User: Here are a target, the peptidase G2 IMC autoproteolytic cleavage domain-containing protein from Bacillota, and a 68-residue minibinder.

Target: MDGKTIDCGYFVTLDGEKICKADESDDYVLGITSATPAVIANSGDLNWKDKYVTDEWGRVLYQDVLVPAVTSKDGRAILPERTESQPVLNPVWDHTREFIPRCKRPEWVAVGLLGKILVRDDGTCQVNRYCRPNKEGIATASRYGYRVMKRIGENQVLVFFDHMRLGHLKNR

Starting design: RRLDVDIDLEEKKGPDGRKYYYVSIEIEYEDGSDDDKLKTLEFEGVGYRNEDVDDDDFSIHVMFPVKN

Folding the sequences together gives this model.
């Protein structure tokens, strides 16, 4: 467990704008919690456009910054104090706090919404068959749901997740 | 209750030469308070390809907060 309030490999649903574990009684499944995203959004750690201040044309603003001299351990000057042109950092961009992105916070988890996603199972899932969440929010064999692509281990499978398949199959 | 998810990706090359994706995701959902009322969550942002994941195992993820 990586300190998240929902560990990876569980089905989840929406409760307002937040998530909780899904089970067989839920009307819909949002996705599967994951530790291995191929592409992730809303993480906060890759937003180049928000890191620097821009003008009204979208150009990054630059300012001159006084950079301190670099000296050796014995006090000899290696580089003098100098002025460098550097981009203006957004005032709300905190390197120490912004370097702990949402993916590192225990209350924020990555949810796979589409594609091949690892999920925990109760051992009943079979390749090329379907699964859905059980009471514990893990995959169990079902006549409908998400296609099981591959068994990884005793209690872990790879599924193909999308939202169109669930809507077509729920009447079975 | 209804849930609809629309995902758009555009592959880009960043100023550091790394590949990234401009990601736009819209989620329409019923929250259980009124069956005829849809709410919308919208996410836009930049993501990068996780090189630890095989090219054939593509997936799209969004960060969500967990309900206490």
């Amino acid at each position: 467990m990586d300190g998240k309030t929902i560990d990876c490999g569980y089905f989840v649903t929406l409760d307002g704008e937040k998530i909780c574990k899904a089970d067989e009684s839920d009307d819909y499944v949002l996705g599967i919690t994951s530790a291995t995203p191929a592409v992730i959004a809303n993480s906060g750690d890759l937003n180049w456009k928000d890191k620097y201040v821009t003008d009204e044309w979208g150009r990054v603003l630059y300012q001159d910054v006084l950079v301190p001299a670099v000296t050796s351990k014995d006090g000899r000057a290696i580089l003098p104090e100098r002025t460098e042109s550097q981009p203006v950092l957004n005032p709300v961009w905190d390197h120490t706090r912004e370097f702990i992105p949402r993916c590192k916070r225990p209350e924020w988890v990555a949810v796979g919404l589409l594609g091949k996603i690892l999920v925990r199972d109760d051992g009943t899932c079979q390749v090329n068959r379907y699964c859905r969440p059980n009471k514990e929010g893990i995959a169990t064999a079902s006549r409908y749901g998400y296609r099981v692509m591959k068994r990884i281990g005793e209690n872990q499978v790879l599924v193909f997740f999308d939202h169109m398949r669930l809507g077509h199959l729920k009447n079975r | 209750r209804r849930l609809d998810v629309d995902i758009d990706l555009e592959e880009k090359k960043g100023p550091d030469g790394r590949k990234y994706y401009y990601v736009s995701i819209e989620i329409e959902y019923e929250d259980g308070s009124d069956d005829d009322k849809l709410k919308t969550l919208e996410f836009e942002g930049v993501g990068y390809r996780n090189e630890d994941v095989d090219d054939d195992d593509f997936s799209i993820h969004v960060m969500f907060p967990v309900k206490n």

How does the binder sit?

Advisor: The structures and outcomes here all come from computation, and no affinity is measured. The binder's fourth strand, residues 59 to 65, pairs through its backbone with the target on both sides, along Val39 to Ala41 and Val109 to Leu114. Its other strands cover hydrophobic target residues such as Leu14, Leu30 and Leu113.

User: What about mutating the binder's isoleucine 27 to leucine, tyrosine 29 to histidine, valine 53 to isoleucine and phenylalanine 58 to tyrosine?

Advisor: Ile27 grazes the target, while the others rest on its Leu14, Gly16, Ala38 and Val39. The mutant is a poorer predicted binder. It has no reliable modelled pose, so the cause is unclear.

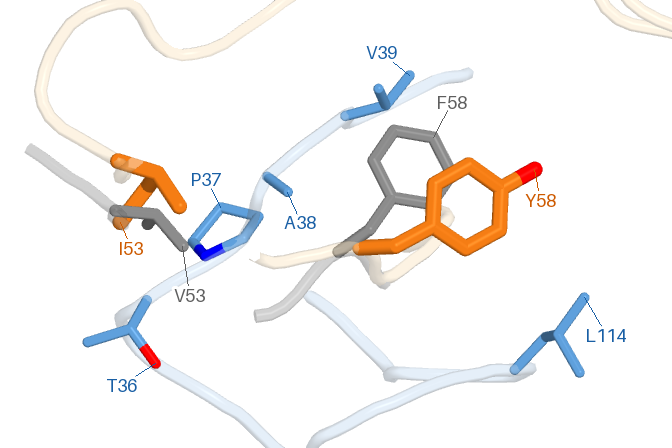
Phenylalanine 58 to tyrosine and valine 53 to isoleucine near target Ala38 and Val39, with old side chains gray, new ones orange and target residues blue. The close-ups each come from a single predicted structure, whose polar contacts are dashed; the text follows the consensus of the predictions, so the two can differ.

User: And isoleucine 25 to valine, leucine 41 to asparagine, aspartate 57 to glutamate and isoleucine 60 to methionine?

Advisor: Ile25 touches target Leu113, Leu41 target Leu14 and Glu17, and Ile60 target Val39; Asp57 makes little contact. Predicted binding is weaker. Val25 hardly reaches the target, and Asn41 trades packing for a hydrogen bond to target Gly16. Thinner hydrophobic cover may be responsible.

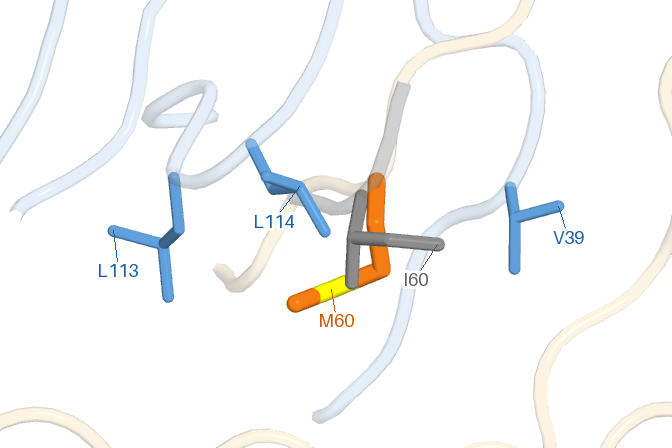
Isoleucine 60 to methionine, with target Val39, Leu113 and Leu114.

User: How about arginine 18 to methionine, tyrosine 20 to lysine, proline 65 to aspartate and lysine 67 to arginine?

Advisor: The first two make no lasting contact. Pro65 and Lys67 bond to the backbone of target Ile19, and Lys67 forms a salt bridge with target Asp15. The set is predicted to be harmful. Asp65 and Arg67 both let go, suggesting that the binder's tail loses its anchorage.

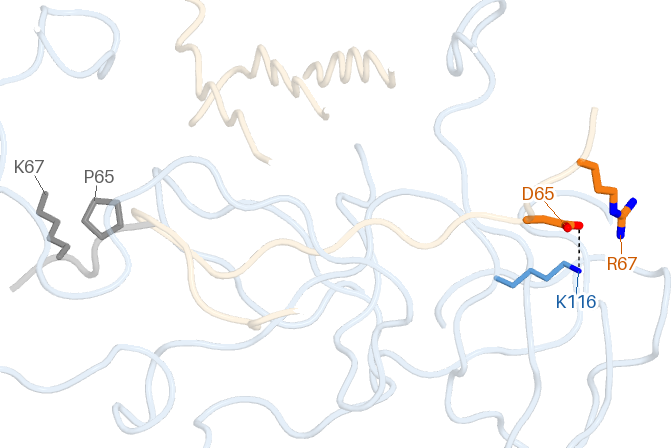
Proline 65 to aspartate and lysine 67 to arginine, with target Lys116 and the old binder overlaid on the new pose.

User: What of phenylalanine 43 to leucine with serine 59 to tryptophan?

Advisor: Phe43 lies against target Asn42, and Ser59 against target Gly115. The pair is expected to reduce affinity, and no dependable pose emerges. Tryptophan may be too bulky there, though neither mutation is isolated.

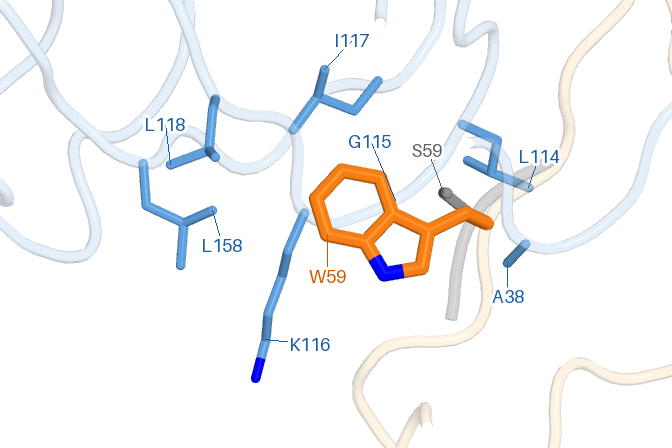
Serine 59 to tryptophan, with target Ala38, Gly115 and Lys116.

User: Suppose we change leucine 3 to valine, valine 5 to glutamine, tyrosine 48 to arginine and valine 66 to methionine?

Advisor: On the target, Leu3 touches Tyr28, Leu30 and His163, Val5 His163, Tyr48 Leu46, and Val66 a patch around Ile6 and Ile19. This is a poorer predicted binder. Met66 keeps its patch and Arg48 pairs with target Asp45, but Val3 and neighboring Arg1 lose contacts, perhaps loosening the first strand.

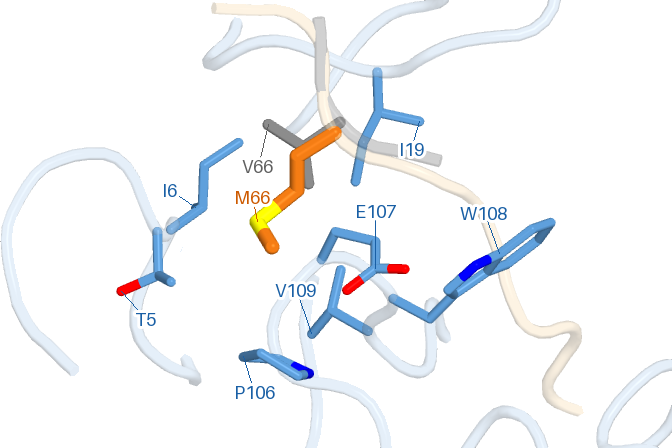
Valine 66 to methionine, with target Thr5, Ile6, Ile19 and Val109.

User: And glycine 32 to lysine alone?

Advisor: Gly32 sits in a loop without lasting target contact. The mutation is predicted to be helpful, and this becomes the working design. Lys32 lies against target Asp15 and forms a salt bridge with target Asp26, while binder Asp31 gains a hydrogen bond to target Gly16. A positive charge probably suits this acidic patch.

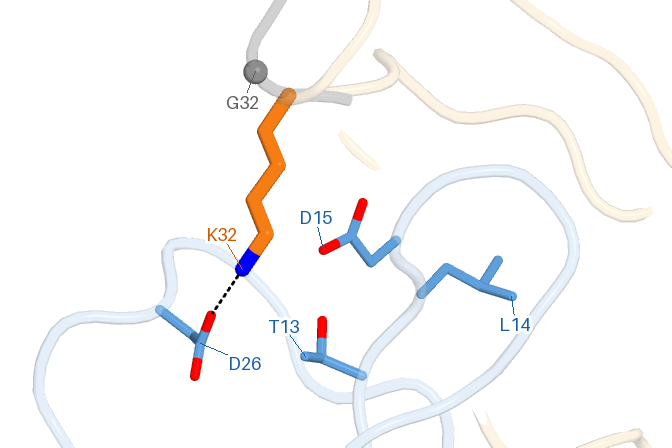
Glycine 32 to lysine, with target Asp15 and Asp26.

User: What about leucine 3 to tryptophan, tyrosine 22 to glutamate, aspartate 57 to phenylalanine and lysine 67 to histidine?

Advisor: Leu3 covers target Tyr28 and Leu30, and Tyr22 has no steady partner. Asp57 now pairs with target Lys116, and Lys67 with target Asp15. Predicted binding is weaker than the working design's. Trp3 reaches target Leu14 and Phe57 target Leu158, but both salt bridges vanish, which may outweigh the new packing.

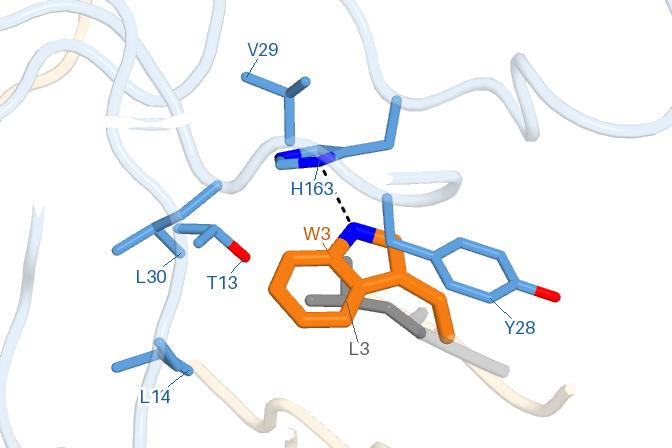
Leucine 3 to tryptophan, with target Leu14, Tyr28 and Leu30 and the old binder overlaid on the new pose.

User: How does arginine 1 to glycine fare with phenylalanine 64 to leucine?

Advisor: Arg1 has no firm contact in the working design, while Phe64 meets target Leu14, Ile19, Leu30 and Val111. The pair is expected to enhance affinity and is carried forward. Gly1 brushes target Asp27, and Leu64 keeps target Ile19 and Val111. Leucine might fit more comfortably, but the contacts don't explain the gain or show which mutation supplies it.

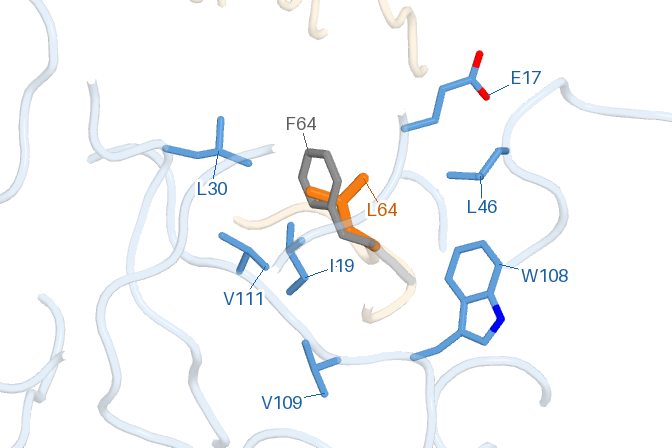
Phenylalanine 64 to leucine, with target Ile19, Leu30 and Val111.

User: And serine 59 to asparagine?

Advisor: Ser59 touches target Gly115 and pairs with the backbone of target Val39. Predicted binding is stronger, so Asn59 joins the working design. It keeps those contacts and adds hydrogen bonds to the backbone of target Thr36, Ala38 and Lys116. Its amide seems to reach polar groups that the shorter serine cannot.

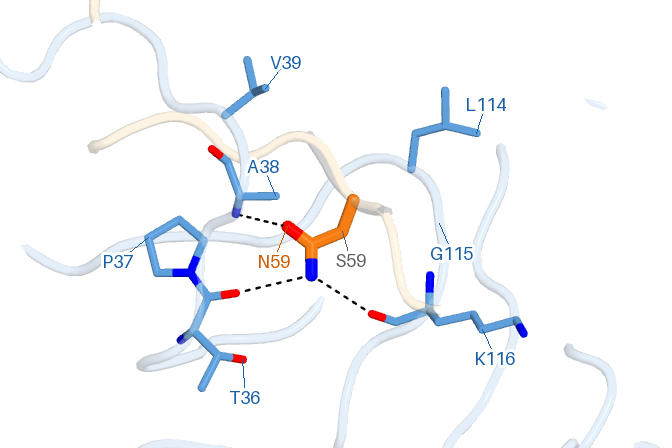
Serine 59 to asparagine, with target Thr36, Ala38 and Lys116.

User: What happens with arginine 2 to leucine, isoleucine 27 to serine, tyrosine 29 to arginine and valine 66 to lysine?

Advisor: On the target, Arg2 now pairs with Asp27, Ile27 touches Leu30, Tyr29 covers Leu14 and Gly16, and Val66 meets Ile6, Ile19 and Val109. The mutant is a far poorer predicted binder. The salt bridge goes, Arg29 disengages, and Ser27 and Lys66 give up hydrophobic contacts. Their new hydrogen bonds apparently cannot compensate.

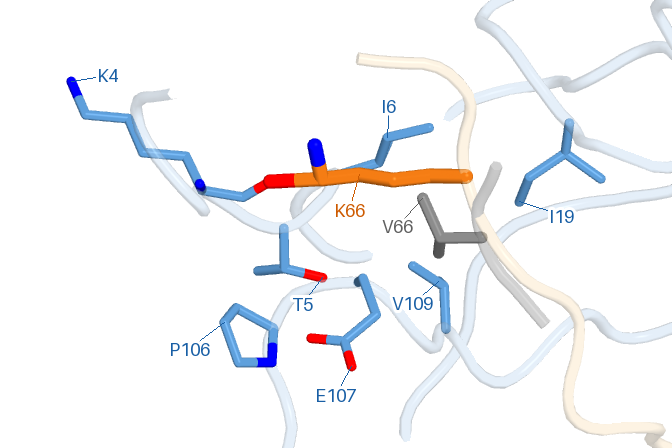
Valine 66 to lysine, with target Lys4, Ile6, Ile19 and Val109.

User: How about asparagine 50 to leucine?

Advisor: Asn50 hydrogen-bonds to the backbone of target Pro37 and Ala38. The mutation is expected to reduce affinity. Leu50 only skims those residues, and both bonds disappear. Leucine's side chain cannot hydrogen-bond, which probably leaves this loop untethered.

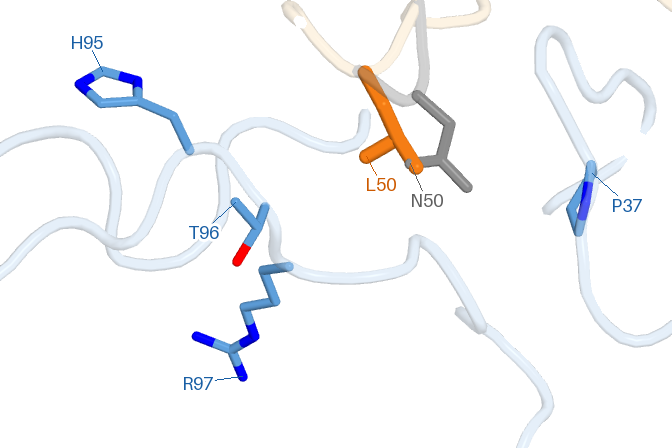
Asparagine 50 to leucine, with target Pro37 and the old binder overlaid on the new pose.

User: And asparagine 59 to methionine?

Advisor: Asn59 bonds to the backbone of target Thr36, Ala38 and Lys116. The change is predicted to be very harmful. Met59 nestles against target Ala38, Lys116 and Ile117 but loses those bonds. With serine and asparagine as comparisons, the site seems to favor a compact polar side chain.

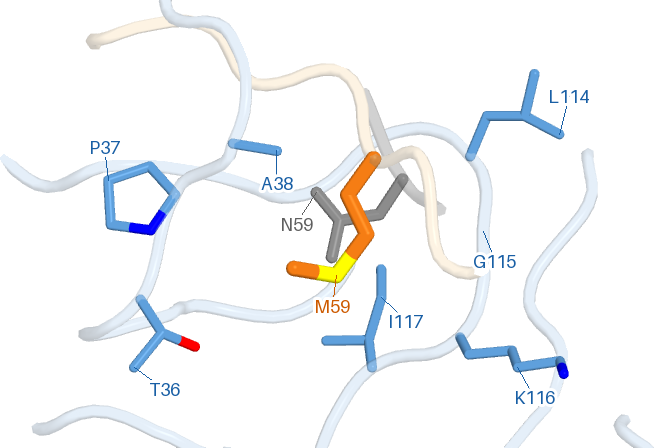
Asparagine 59 to methionine, with target Ala38, Lys116 and Ile117.

User: What does proline 65 to glutamate do?

Advisor: Pro65 rests on target Lys18 and Trp108. The mutation is predicted to be harmless but no improvement, so the working design stands. Glu65 forms a salt bridge with target Lys18 yet approaches the like-charged target Glu107, and the effects may cancel.

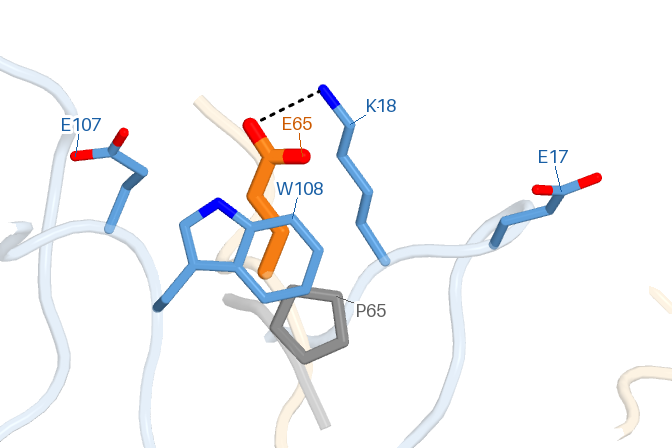
Proline 65 to glutamate, with target Lys18, Glu107 and Trp108.

User: What about lysine 32 to proline, serine 33 to asparagine, valine 62 to alanine and leucine 64 to phenylalanine?

Advisor: On the target, Lys32 pairs with Asp26, Ser33 bonds to Gly16, Val62 touches Ala41 and Leu113, and Leu64 meets Ile19 and Val111. Predicted binding is much weaker. Phe64 touches more of the target, but Pro32 drops the salt bridge, Asn33 disengages and Ala62 no longer reaches target Leu113. Any of these could contribute.

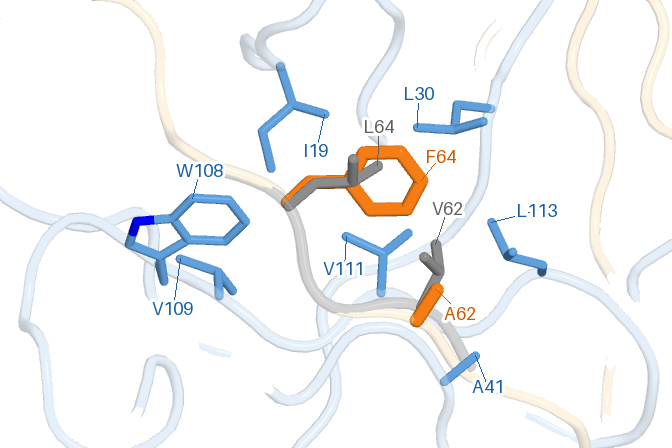
Leucine 64 to phenylalanine and valine 62 to alanine, with target Ile19, Ala41, Val111 and Leu113.

User: And glycine 47 to serine, glutamate 51 to proline, isoleucine 60 to valine and proline 65 to glutamate?

Advisor: Gly47 and Glu51 lack steady contacts, Ile60 touches target Val39, and Pro65 target Lys18 and Trp108. This is a better predicted binder and becomes the working design. Ser47 meets target Val39 and bonds to the backbone of target Ile40. Pro51 stays clear, Val60 keeps its strand pairing, and Glu65 again pairs with target Lys18. Since Glu65 alone is neutral, the gain probably involves the others, plausibly Ser47.

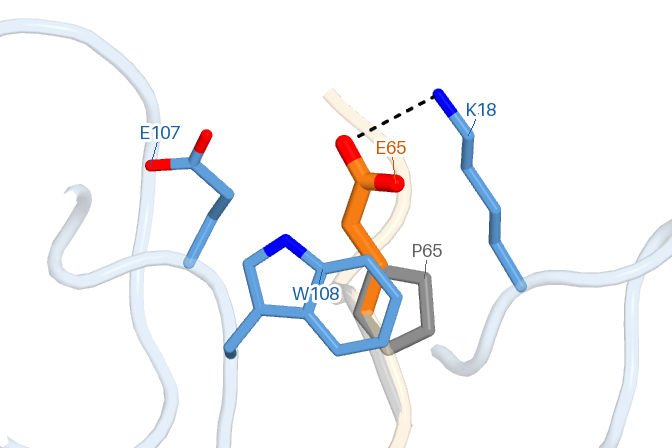
Proline 65 to glutamate, with target Lys18, Glu107 and Trp108 and the old binder overlaid on the new pose.

User: What of tyrosine 20 to histidine, histidine 61 to phenylalanine, leucine 64 to arginine and valine 66 to glutamine?

Advisor: Tyr20 has no steady partner, His61 hydrogen-bonds to target Ser34, and Leu64 and Val66 share target Ile19. The set is expected to reduce affinity sharply. Phe61 keeps its packing but loses that bond, while Arg64 and Gln66 gain hydrogen bonds but bring polar groups onto a hydrophobic surface. Both effects may matter.

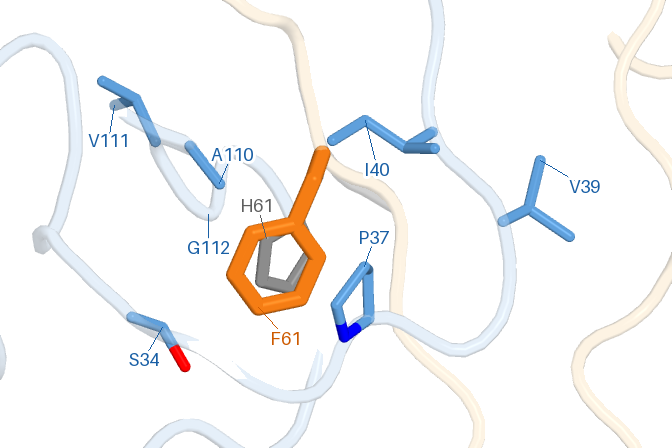
Histidine 61 to phenylalanine, with target Ser34, Pro37 and Ile40.

User: Which design is best overall?

Advisor: The working design with Gly1, Lys32, Ser47, Pro51, Asn59, Val60, Leu64 and Glu65. It is a far better predicted binder than the start, with a confidently modelled interface.

Final design: GRLDVDIDLEEKKGPDGRKYYYVSIEIEYEDKSDDDKLKTLEFEGVSYRNPDVDDDDFNVHVMLEVKN

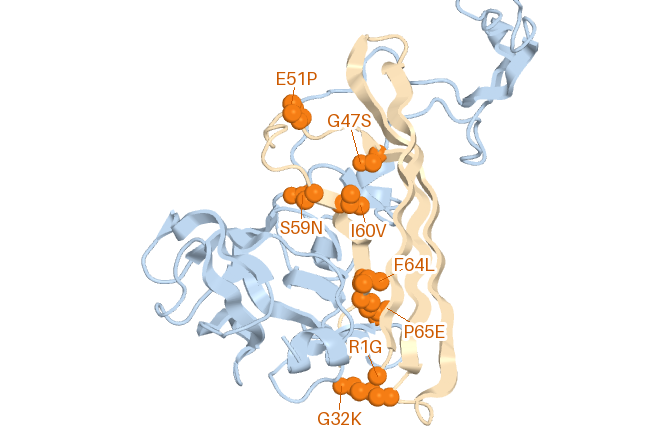
The final complex, with the target pale blue, the binder pale orange and side chains that differ from the start as orange spheres.

User: So what does this target want from a binder?

Advisor: The predictions favor a strand at binder positions 59 to 65, paired with the target on both sides and packing through His61, Val62, Met63 and Leu64. Single mutations give the clearest evidence: asparagine at 59 and 50 to bond with the target's backbone around Thr36 to Ala38, and lysine at 32 for target Asp15 and Asp26.

Combined mutations suggest, less firmly, keeping hydrophobic side chains at binder positions 3, 25, 27, 41, 62, 64 and 66, along with Tyr29, Ser47, His61 and the salt bridges of Asp57 and Lys67. Position 65 accepts proline or glutamate. The predictions argue against hydrophobic replacements at 50 or 59, and against trading hydrophobic packing for polar groups, even when these find new hydrogen bonds.